# Antibody variants against a bacterial small heat shock protein domain

The target is a bacterial protein containing a small heat shock protein (SHSP) domain, and the binder is an antibody Fv.

Target sequence: MEEQVRRGFDALLEAHKTSASFRPAADLYETTQGLVLRLELAGMAPGDVSLTLTGRELVVRGRRRPPPPEGIRRFVHLEMAFGMFERSFSLPIPIDPQGVEACYLDGILEVHLPRKTPQTRTIPVNASPAGE

Starting Fv: VH: EVQLVQSGAEVKKPGSSVKVSCKASGGTSRYVLFSWVRQAPGQGLEWMGGITSHNGATNYAQKFQGRVTITADESTSTAYMELSSLRSEDTAVYYCARLDLLKDSGPSWGQGTLVTVSS VL: NFMLTQPHSVSESPGKTVTISCTRSSGSVENAAVYWYQQRPGSAPTTVIYRSTKRPSGVPDRFSGSIDSSSNSASLTISGLKTEDEADYYCQSREVITNIRVFGGGTKLTVL

The predicted pose of the binder on its target:
Amino acid sequence: MEEQVRRGFDALLEAHKTSASFRPAADLYETTQGLVLRLELAGMAPGDVSLTLTGRELVVRGRRRPPPPEGIRRFVHLEMAFGMFERSFSLPIPIDPQGVEACYLDGILEVHLPRKTPQTRTIPVNASPAGE
Amino acid sequence: EVQLVQSGAEVKKPGSSVKVSCKASGGTSRYVLFSWVRQAPGQGLEWMGGITSHNGATNYAQKFQGRVTITADESTSTAYMELSSLRSEDTAVYYCARLDLLKDSGPSWGQGTLVTVSS
Amino acid sequence: NFMLTQPHSVSESPGKTVTISCTRSSGSVENAAVYWYQQRPGSAPTTVIYRSTKRPSGVPDRFSGSIDSSSNSASLTISGLKTEDEADYYCQSREVITNIRVFGGGTKLTVL
């Protein structure tokens, strides 16, 4: 009885995953300081998300888990997508990977991708006190 | 140049709470990360948690989860750290640090606030 | 979570060069910035390196930061050592997405 109910539950979830793939909505926009990526990841923990920057390609991967099965007797309505996702973005400007900052609140992952700037160094010129 | 000024030293009894403030002078940037770091006598730096000011997102070290609350007031450019259920091992200097997310710059540090927990 | 390991102490003579290491136990040092802080006795920390290699305004150019992917470590190098460089030095890094941050144990630099 208990085993048969669990098998039916697992099969229903698997069929739902096949028919409703998880592809989070995303916006990528440019600011004066670089790029901002915003992803709709409601119901996910930040630890379930990974971010890989290689050259001009940003890849975000993660997994949204279905609700724990404990106590569920049946699904009356089942529309939310679950499972693995991968989103790839071509970046229009070079990014300093060491300056990337992320925060997660209210189901939105917000990633700040600072523009890569050349390191400024002092180039000696004839002795001039201007700017001292 | 942003300077951080923290509230004054406090002496607290075990079981009580302390709330330390950290005011950033001259800054009105909404896009900052405030961090709280403590240092017990003779010990190293220990990260407690932080808050991203523009949206209020917080993160806490596991060790302090449930005892620490970090808040920020954008209108006054001030961050707060409240630590509850104080014990003698919470005696430390508490530092704030501020990172501007929109600038290519490093964090600024407050002067520190000594909190002494004794009966 | 990860750990950052620093030597407990280093010493060197004025005018010489010292390198302080910071080894990350898991996750790539390339994927999260390393920060370096100087703390003189009785004083608050100050930032001497941010984003692994950059100096804040006002920090002398004899301070430099680097990363080494093969050893999964960061280094703070101080050339032309001065007696005023005698301090404790801490590295810090993070998990970018979770925003968890970790300090190394700190390194006491003695300038003899």
């Amino acid at each position: 009885m208990e085993e048969q109910v669990r098998r039916g539950f697992d099969a229903l979830l698997e069929a739902h995953k096949t028919s409703a793939s998880f592809r989070p909505a995303a916006d990528l926009y440019e600011t004066t300081q670089g790029l901002v990526l915003r992803l709709e990841l409601a119901g996910m923990a930040p630890g379930d998300v990974s971010l890989t920057l290689t050259g001009r390609e940003l890849v975000v991967r993660g997994r949204r888990r279905p609700p724990p099965p404990e106590g569920i007797r049946r699904f009356v309505h089942l529309e939310m997508a679950f499972g693995m996702f991968e989103r790839s973005f071509s970046l229009p400007i070079p990014i300093d990977p060491q300056g990337v900052e992320a925060c997660y609140l209210d189901g939105i992952l917000e990633v700040h991708l600072p523009r890569k700037t050349p390191q400024t160094r002092t180039i000696p010129v004839n002795a001039s006190p201007a700017g001292e | 140049e942003v300077q951080l000024v923290q509230s004054g030293a406090e002496v607290k009894k075990p079981g009580s709470s302390v709330k330390v403030s950290c005011k950033a002078s001259g800054g009105t940037s909404r896009y900052v990360l405030f961090s709280w770091v403590r240092q017990a006598p003779g010990q190293g730096l220990e990260w407690m948690g932080g808050i991203t000011s523009h949206n209020g997102a917080t993160n806490y070290a596991q060790k302090f989860q449930g005892r620490v609350t970090i808040t920020a007031d954008e209108s006054t450019s001030t961050a707060y750290m409240e630590l509850s259920s104080l014990r003698s091992e919470d005696t430390a200097v508490y530092y704030c640090a501020r990172l501007d997310l929109l600038k290519d710059s490093g964090p600024s540090w407050g002067q520190g606030t000594l909190v002494t927990v004794s009966s | 979570n990860f750990m950052l390991t620093q030597p407990h102490s280093v010493s060197e003579s004025p005018g010489k060069t010292v390198t302080i290491s910071c080894t990350r136990s898991s996750g790539s040092v390339e994927n999260a910035a390393v920060y370096w802080y100087q703390q003189r006795p009785g004083s608050a920390p100050t930032t001497v390196i941010y984003r692994s290699t950059k100096r804040p305004s006002g920090v002398p150019d004899r301070f430099s930061g680097s990363i080494d992917s093969s050893s999964n470590s960061a280094s703070l190098t101080i050339s032309g050592l001065k007696t005023e460089d005698e301090a404790d030095y801490y590295c810090q890094s993070r998990e970018v997405i979770t925003n968890i941050r970790v300090f190394g144990g700190g390194t006491k630099l003695t300038v003899l």

The site centers on the target's loop from Asp96 to Val100 and the strands that follow it. Binder residues are marked HC (heavy chain) or LC (light chain) and numbered sequentially along each chain; unmarked residues are the target's. All structures and outcomes here are computed, from models scored at the interface, rather than measured. Each round is compared with the reference, the best design so far.

## Round 1: HC Tyr31 to Leu, LC Val29 to Gln, LC Arg51 to Leu

HC Tyr31 rests against His112, and LC Val29 grazes Gln98. LC Arg51 forms a salt bridge with Asp96 and lies against Gln98, Gly99 and Pro114. With all three swapped, predicted affinity falls sharply, and the start remains the reference. No reliable binding geometry emerges, and this round cannot separate the swaps' effects.

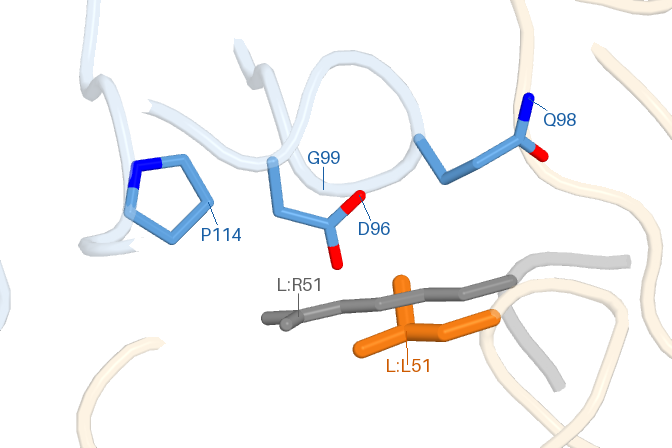
LC Arg51 to Leu, with the old side chain gray, the new one orange, and target residues Asp96, Gln98, Gly99 and Pro114 blue. The close-ups each come from a single predicted structure, whose polar contacts are dashed; the text follows the consensus of the predictions, so the two can differ.

## Round 2: HC His54 to Asn

HC His54 hydrogen-bonds to Glu110. The swap is predicted to strengthen binding and enters the reference. Asparagine keeps that bond, while HC Tyr31 gains contacts with Tyr29, Thr31 and Val36; packing against Leu105 and between LC Thr98 and Pro46 is lost. The benefit may be indirect, arising from how neighboring loops settle.

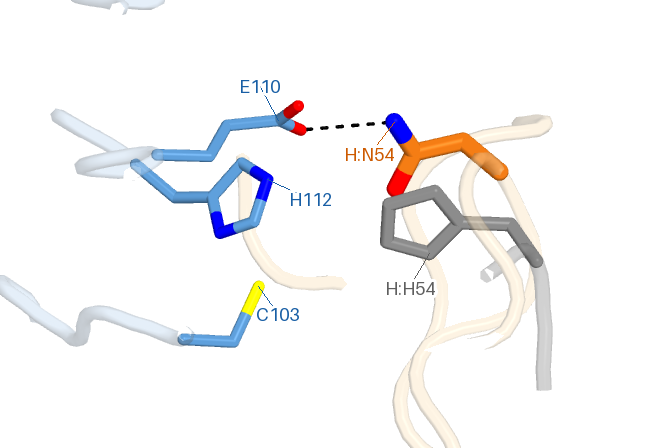
HC His54 to Asn, beside Cys103, Glu110 and His112.

## Round 3: LC Tyr35 to Asn

LC Tyr35 only brushes Gln98 and Glu101. Predicted affinity is about the same, so the reference stands. Asparagine makes no stable contact, and LC Arg94 loses its bond to the Gln98 backbone. The ring apparently contributes little.

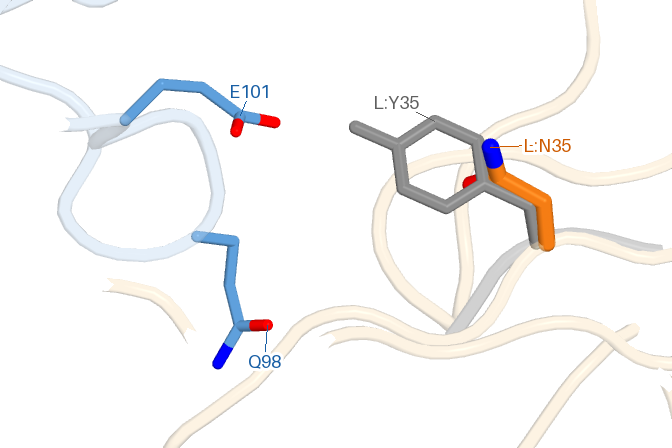
LC Tyr35 to Asn, near Gln98 and Glu101.

## Round 4: HC Asn54 to Phe

HC Asn54 holds a hydrogen bond to Glu110. The modelled interaction gets much weaker, and the swap is dropped. Phenylalanine packs against Cys103 and Glu110, while HC Tyr31 loses the contacts gained in round 2. A bulky ring with no hydrogen-bond donor is probably a poor neighbor for the carboxylate.

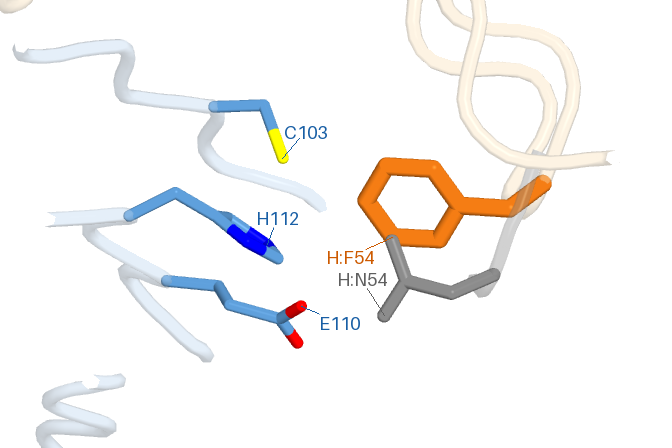
HC Asn54 to Phe, with Cys103, Glu110 and His112.

## Round 5: LC Arg51 to Gly

LC Arg51 pairs with Asp96 and covers Gln98, Gly99 and Pro114. The glycine variant is a far poorer predicted binder and is set aside. It cannot be placed confidently on the target, plausibly because both the charge and the long packing surface are gone.

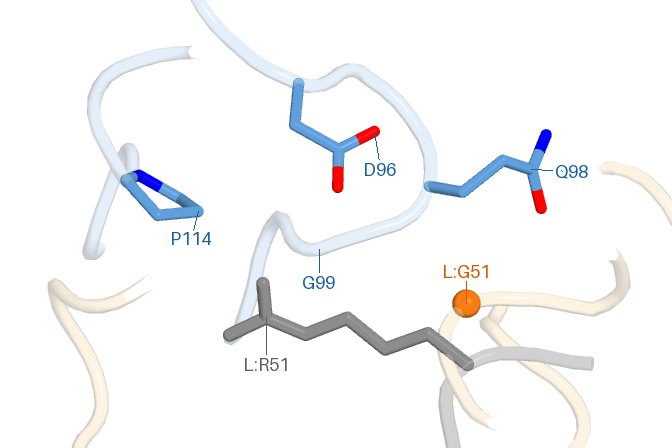
LC Arg51 to Gly, among Asp96, Gln98, Gly99 and Pro114.

## Round 6: LC Arg55 to Trp

LC Arg55 has no consistent target contact. Tryptophan is inferior by the score, so arginine stays. The new residue lies against Gln119, Thr120 and Arg121 and bonds to Gln119 through its backbone, but HC Tyr31 leaves Tyr29, Thr31 and Val36 and bonds to Glu110. The added peripheral contact may come at the expense of fit elsewhere.

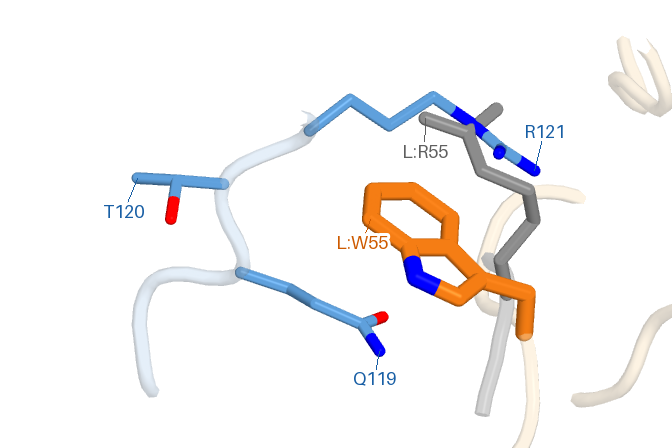
LC Arg55 to Trp, beside Gln119, Thr120 and Arg121.

## Round 7: HC Asn55 to Ile, LC Arg51 to Gly, LC Arg55 to Ser

HC Asn55 bonds to Glu110, LC Arg51 pairs with Asp96, and LC Arg55 lacks a regular partner. Together the swaps are predicted to weaken binding greatly, and none is kept. The model gives no dependable pose. Given round 5, losing LC Arg51 could suffice, leaving the other two swaps unjudged.

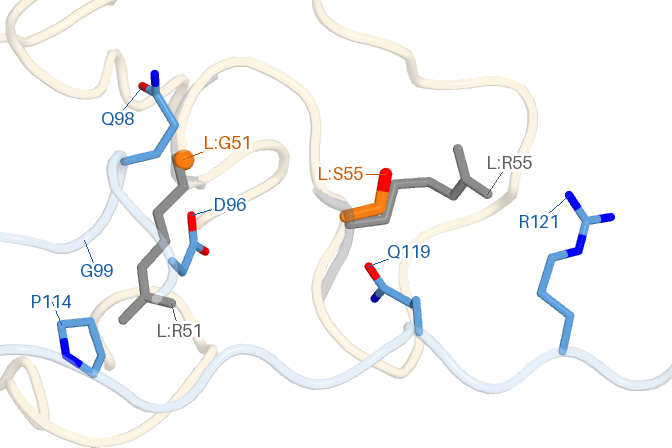
LC Arg51 to Gly and LC Arg55 to Ser, overlaid on the earlier design's pose near Asp96, Gln98, Pro114, Gln119 and Arg121.

## Round 8: LC Val96 to Ile

LC Val96 touches Val100 and Glu101 and shares a backbone hydrogen bond with Ala102. The modelled interaction is essentially unchanged, and valine stays. Isoleucine keeps the packing without the backbone bond, so the extra methyl group seems tolerated but unhelpful.

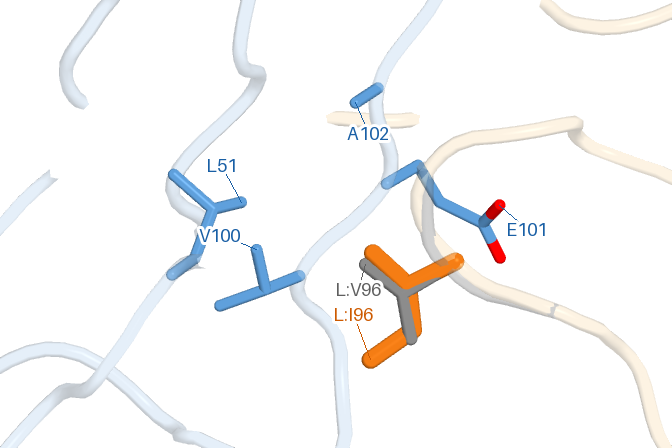
LC Val96 to Ile, with Leu51, Val100, Glu101 and Ala102.

## Round 9: LC Ala33 to Gly

LC Ala33 sits against Gln98. Predicted affinity falls, and the reference keeps alanine. Glycine hardly reaches Gln98, and LC Val96 loses its backbone bond to Ala102. The methyl group likely supplies close packing and may also steady the loop.

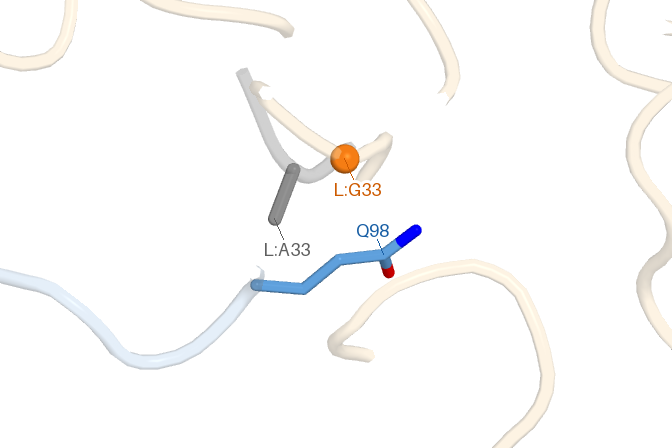
LC Ala33 to Gly, next to Gln98.

## Round 10: HC Tyr31 to Leu

HC Tyr31 hydrogen-bonds to Tyr29 and contacts Thr31, Val36 and His112. This variant is far inferior by the score and goes no further. Its placement is uncertain, but leucine presumably cannot replace the ring's reach, flat face and hydroxyl.

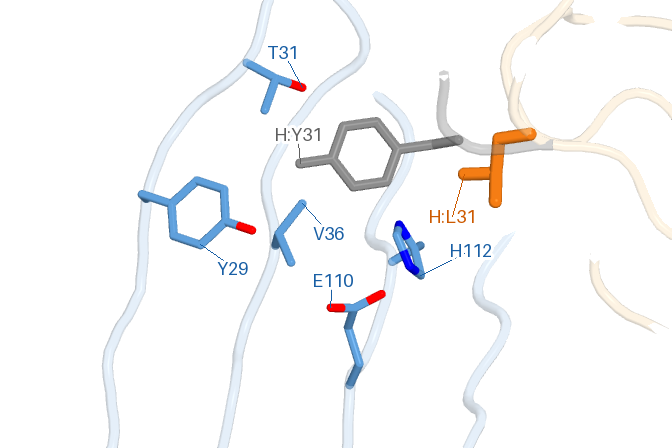
HC Tyr31 to Leu, among Tyr29, Thr31, Val36, Glu110 and His112.

## Round 11: HC Leu102 to Gln

HC Leu102 nestles among Thr31, Gln33, Val36 and His112. The modelled interaction gets weaker, so leucine remains. Glutamine retains only Gln33, and HC Tyr31 loses Tyr29 and Thr31. A polar amide probably suits this partly hydrophobic patch less well.

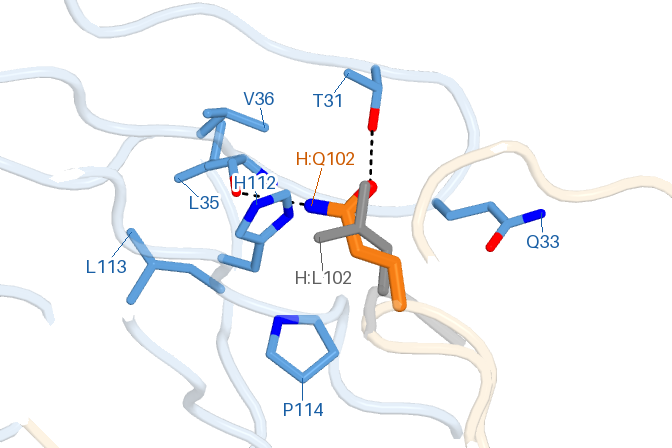
HC Leu102 to Gln, near Thr31, Gln33, Val36 and His112.

## Round 12: LC Arg94 to Tyr

LC Arg94 bonds to the backbones of Gln98 and Val100 and forms a salt bridge with Glu101. Predicted affinity rises, making this the new reference. Tyrosine gives up the salt bridge but keeps the Val100 bond and packing against Glu101. LC Asn99 now bonds to Glu101 and the Ala102 backbone, and LC Thr98 meets Pro46; these gains may outweigh the lost charge pair.

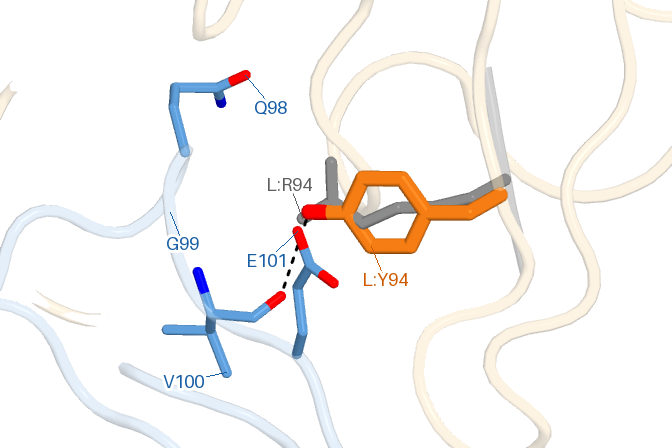
LC Arg94 to Tyr, beside Gln98, Gly99, Val100 and Glu101.

## Round 13: HC Asn54 to His, HC Asn55 to Met, LC Asn99 to Ser

Both HC asparagines bond to Glu110, while LC Asn99 bonds to Glu101 and the Ala102 backbone. The combination is a better predicted binder and becomes the reference. Histidine bonds to and packs against Glu110, methionine spreads over Cys103, Leu105 and Glu110, and serine keeps only the Glu101 bond. Added nonpolar contact is a plausible reason, although no single swap can be credited.

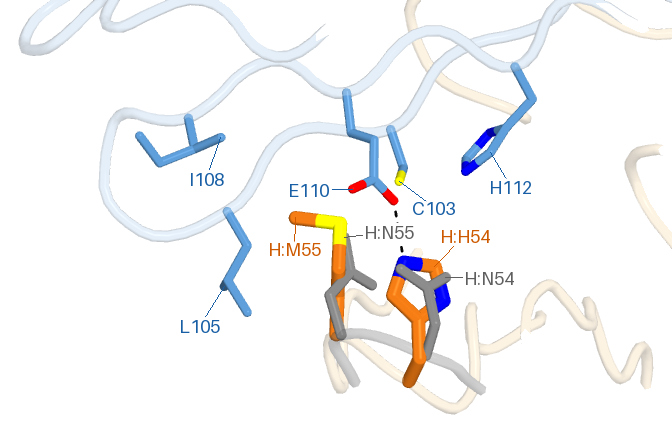
HC Asn55 to Met and HC Asn54 to His, with Cys103, Leu105, Ile108, Glu110 and His112.

## Round 14: HC His54 to Ser, LC Tyr94 to Arg, LC Val96 to Ile

HC His54 engages Glu110, LC Tyr94 bonds to the Gln98 and Val100 backbones, and LC Val96 pairs with the Ala102 backbone. The variant scores about level with the reference, which stays. Serine keeps the Glu110 bond, arginine restores the Glu101 salt bridge, and isoleucine adds packing against Val100 and Glu101. LC Ala33 and LC Ser99 lose contacts, so gains and losses may cancel.

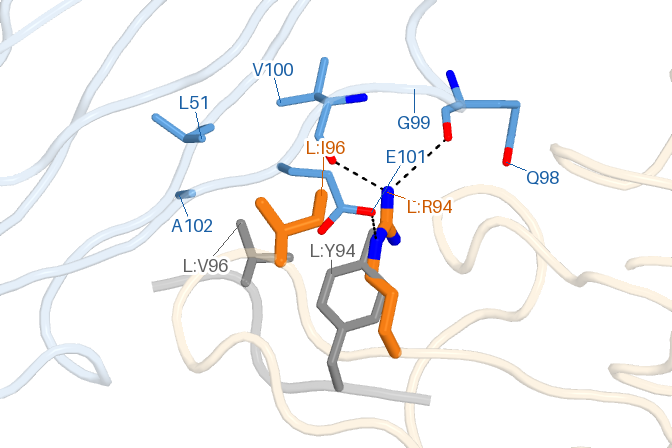
LC Tyr94 to Arg and LC Val96 to Ile, near Leu51 and Gln98 through Ala102.

## Round 15: LC Val34 to Thr

LC Val34 makes only glancing contact with Gln98. Predicted binding hardly changes, and the reference holds. Threonine is just as marginal, probably too distant for its hydroxyl to help, and LC Ser99 loses its Glu101 bond at no evident cost.

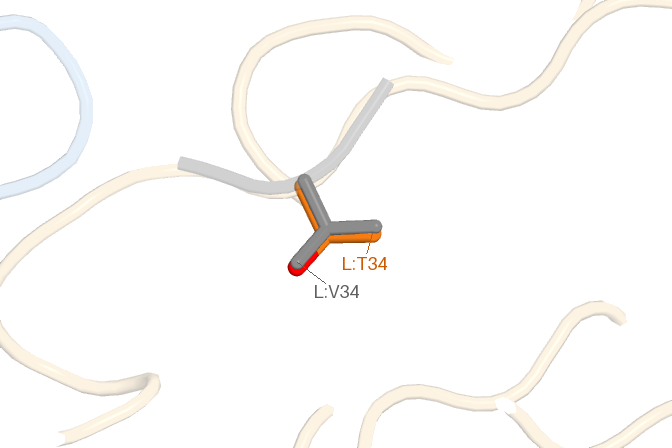
LC Val34 to Thr, with no target residue close enough to draw.

## The resulting design

The round 13 design ranks highest and is a far better predicted binder than the start, with a confidently modelled interface. It carries HC Asn55 to Met, LC Arg94 to Tyr and LC Asn99 to Ser, while HC position 54 is back to histidine.

Final Fv: VH: EVQLVQSGAEVKKPGSSVKVSCKASGGTSRYVLFSWVRQAPGQGLEWMGGITSHMGATNYAQKFQGRVTITADESTSTAYMELSSLRSEDTAVYYCARLDLLKDSGPSWGQGTLVTVSS VL: NFMLTQPHSVSESPGKTVTISCTRSSGSVENAAVYWYQQRPGSAPTTVIYRSTKRPSGVPDRFSGSIDSSSNSASLTISGLKTEDEADYYCQSYEVITSIRVFGGGTKLTVL

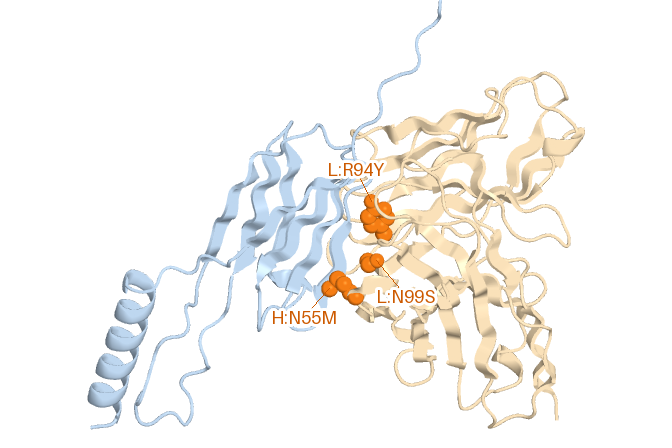
The final complex, with the target pale blue, the binder pale orange, and side chains that differ from the start as orange spheres.

## What this target wants

The predictions most clearly favor keeping LC Arg51, long and positive, against Asp96, and the aromatic HC Tyr31 against Val36 and His112. They also favor hydrophobic HC Leu102 beside His112 and the small methyl group of LC Ala33 against Gln98.

HC position 54 appears to need a hydrogen-bond donor for Glu110. Asparagine outranks histidine as a single swap, but histidine and serine both serve in combinations. Tyrosine at LC position 94 likewise outranks arginine on its own, although a combination with arginine draws level. HC Met55 and LC Ser99 are supported only together with HC His54.

The predictions argue against stripping LC Arg51 or LC Ala33 to glycine, and against HC Leu31, HC Phe54, HC Gln102 and LC Trp55. New contacts at the rim are worth pursuing only if the central ones survive.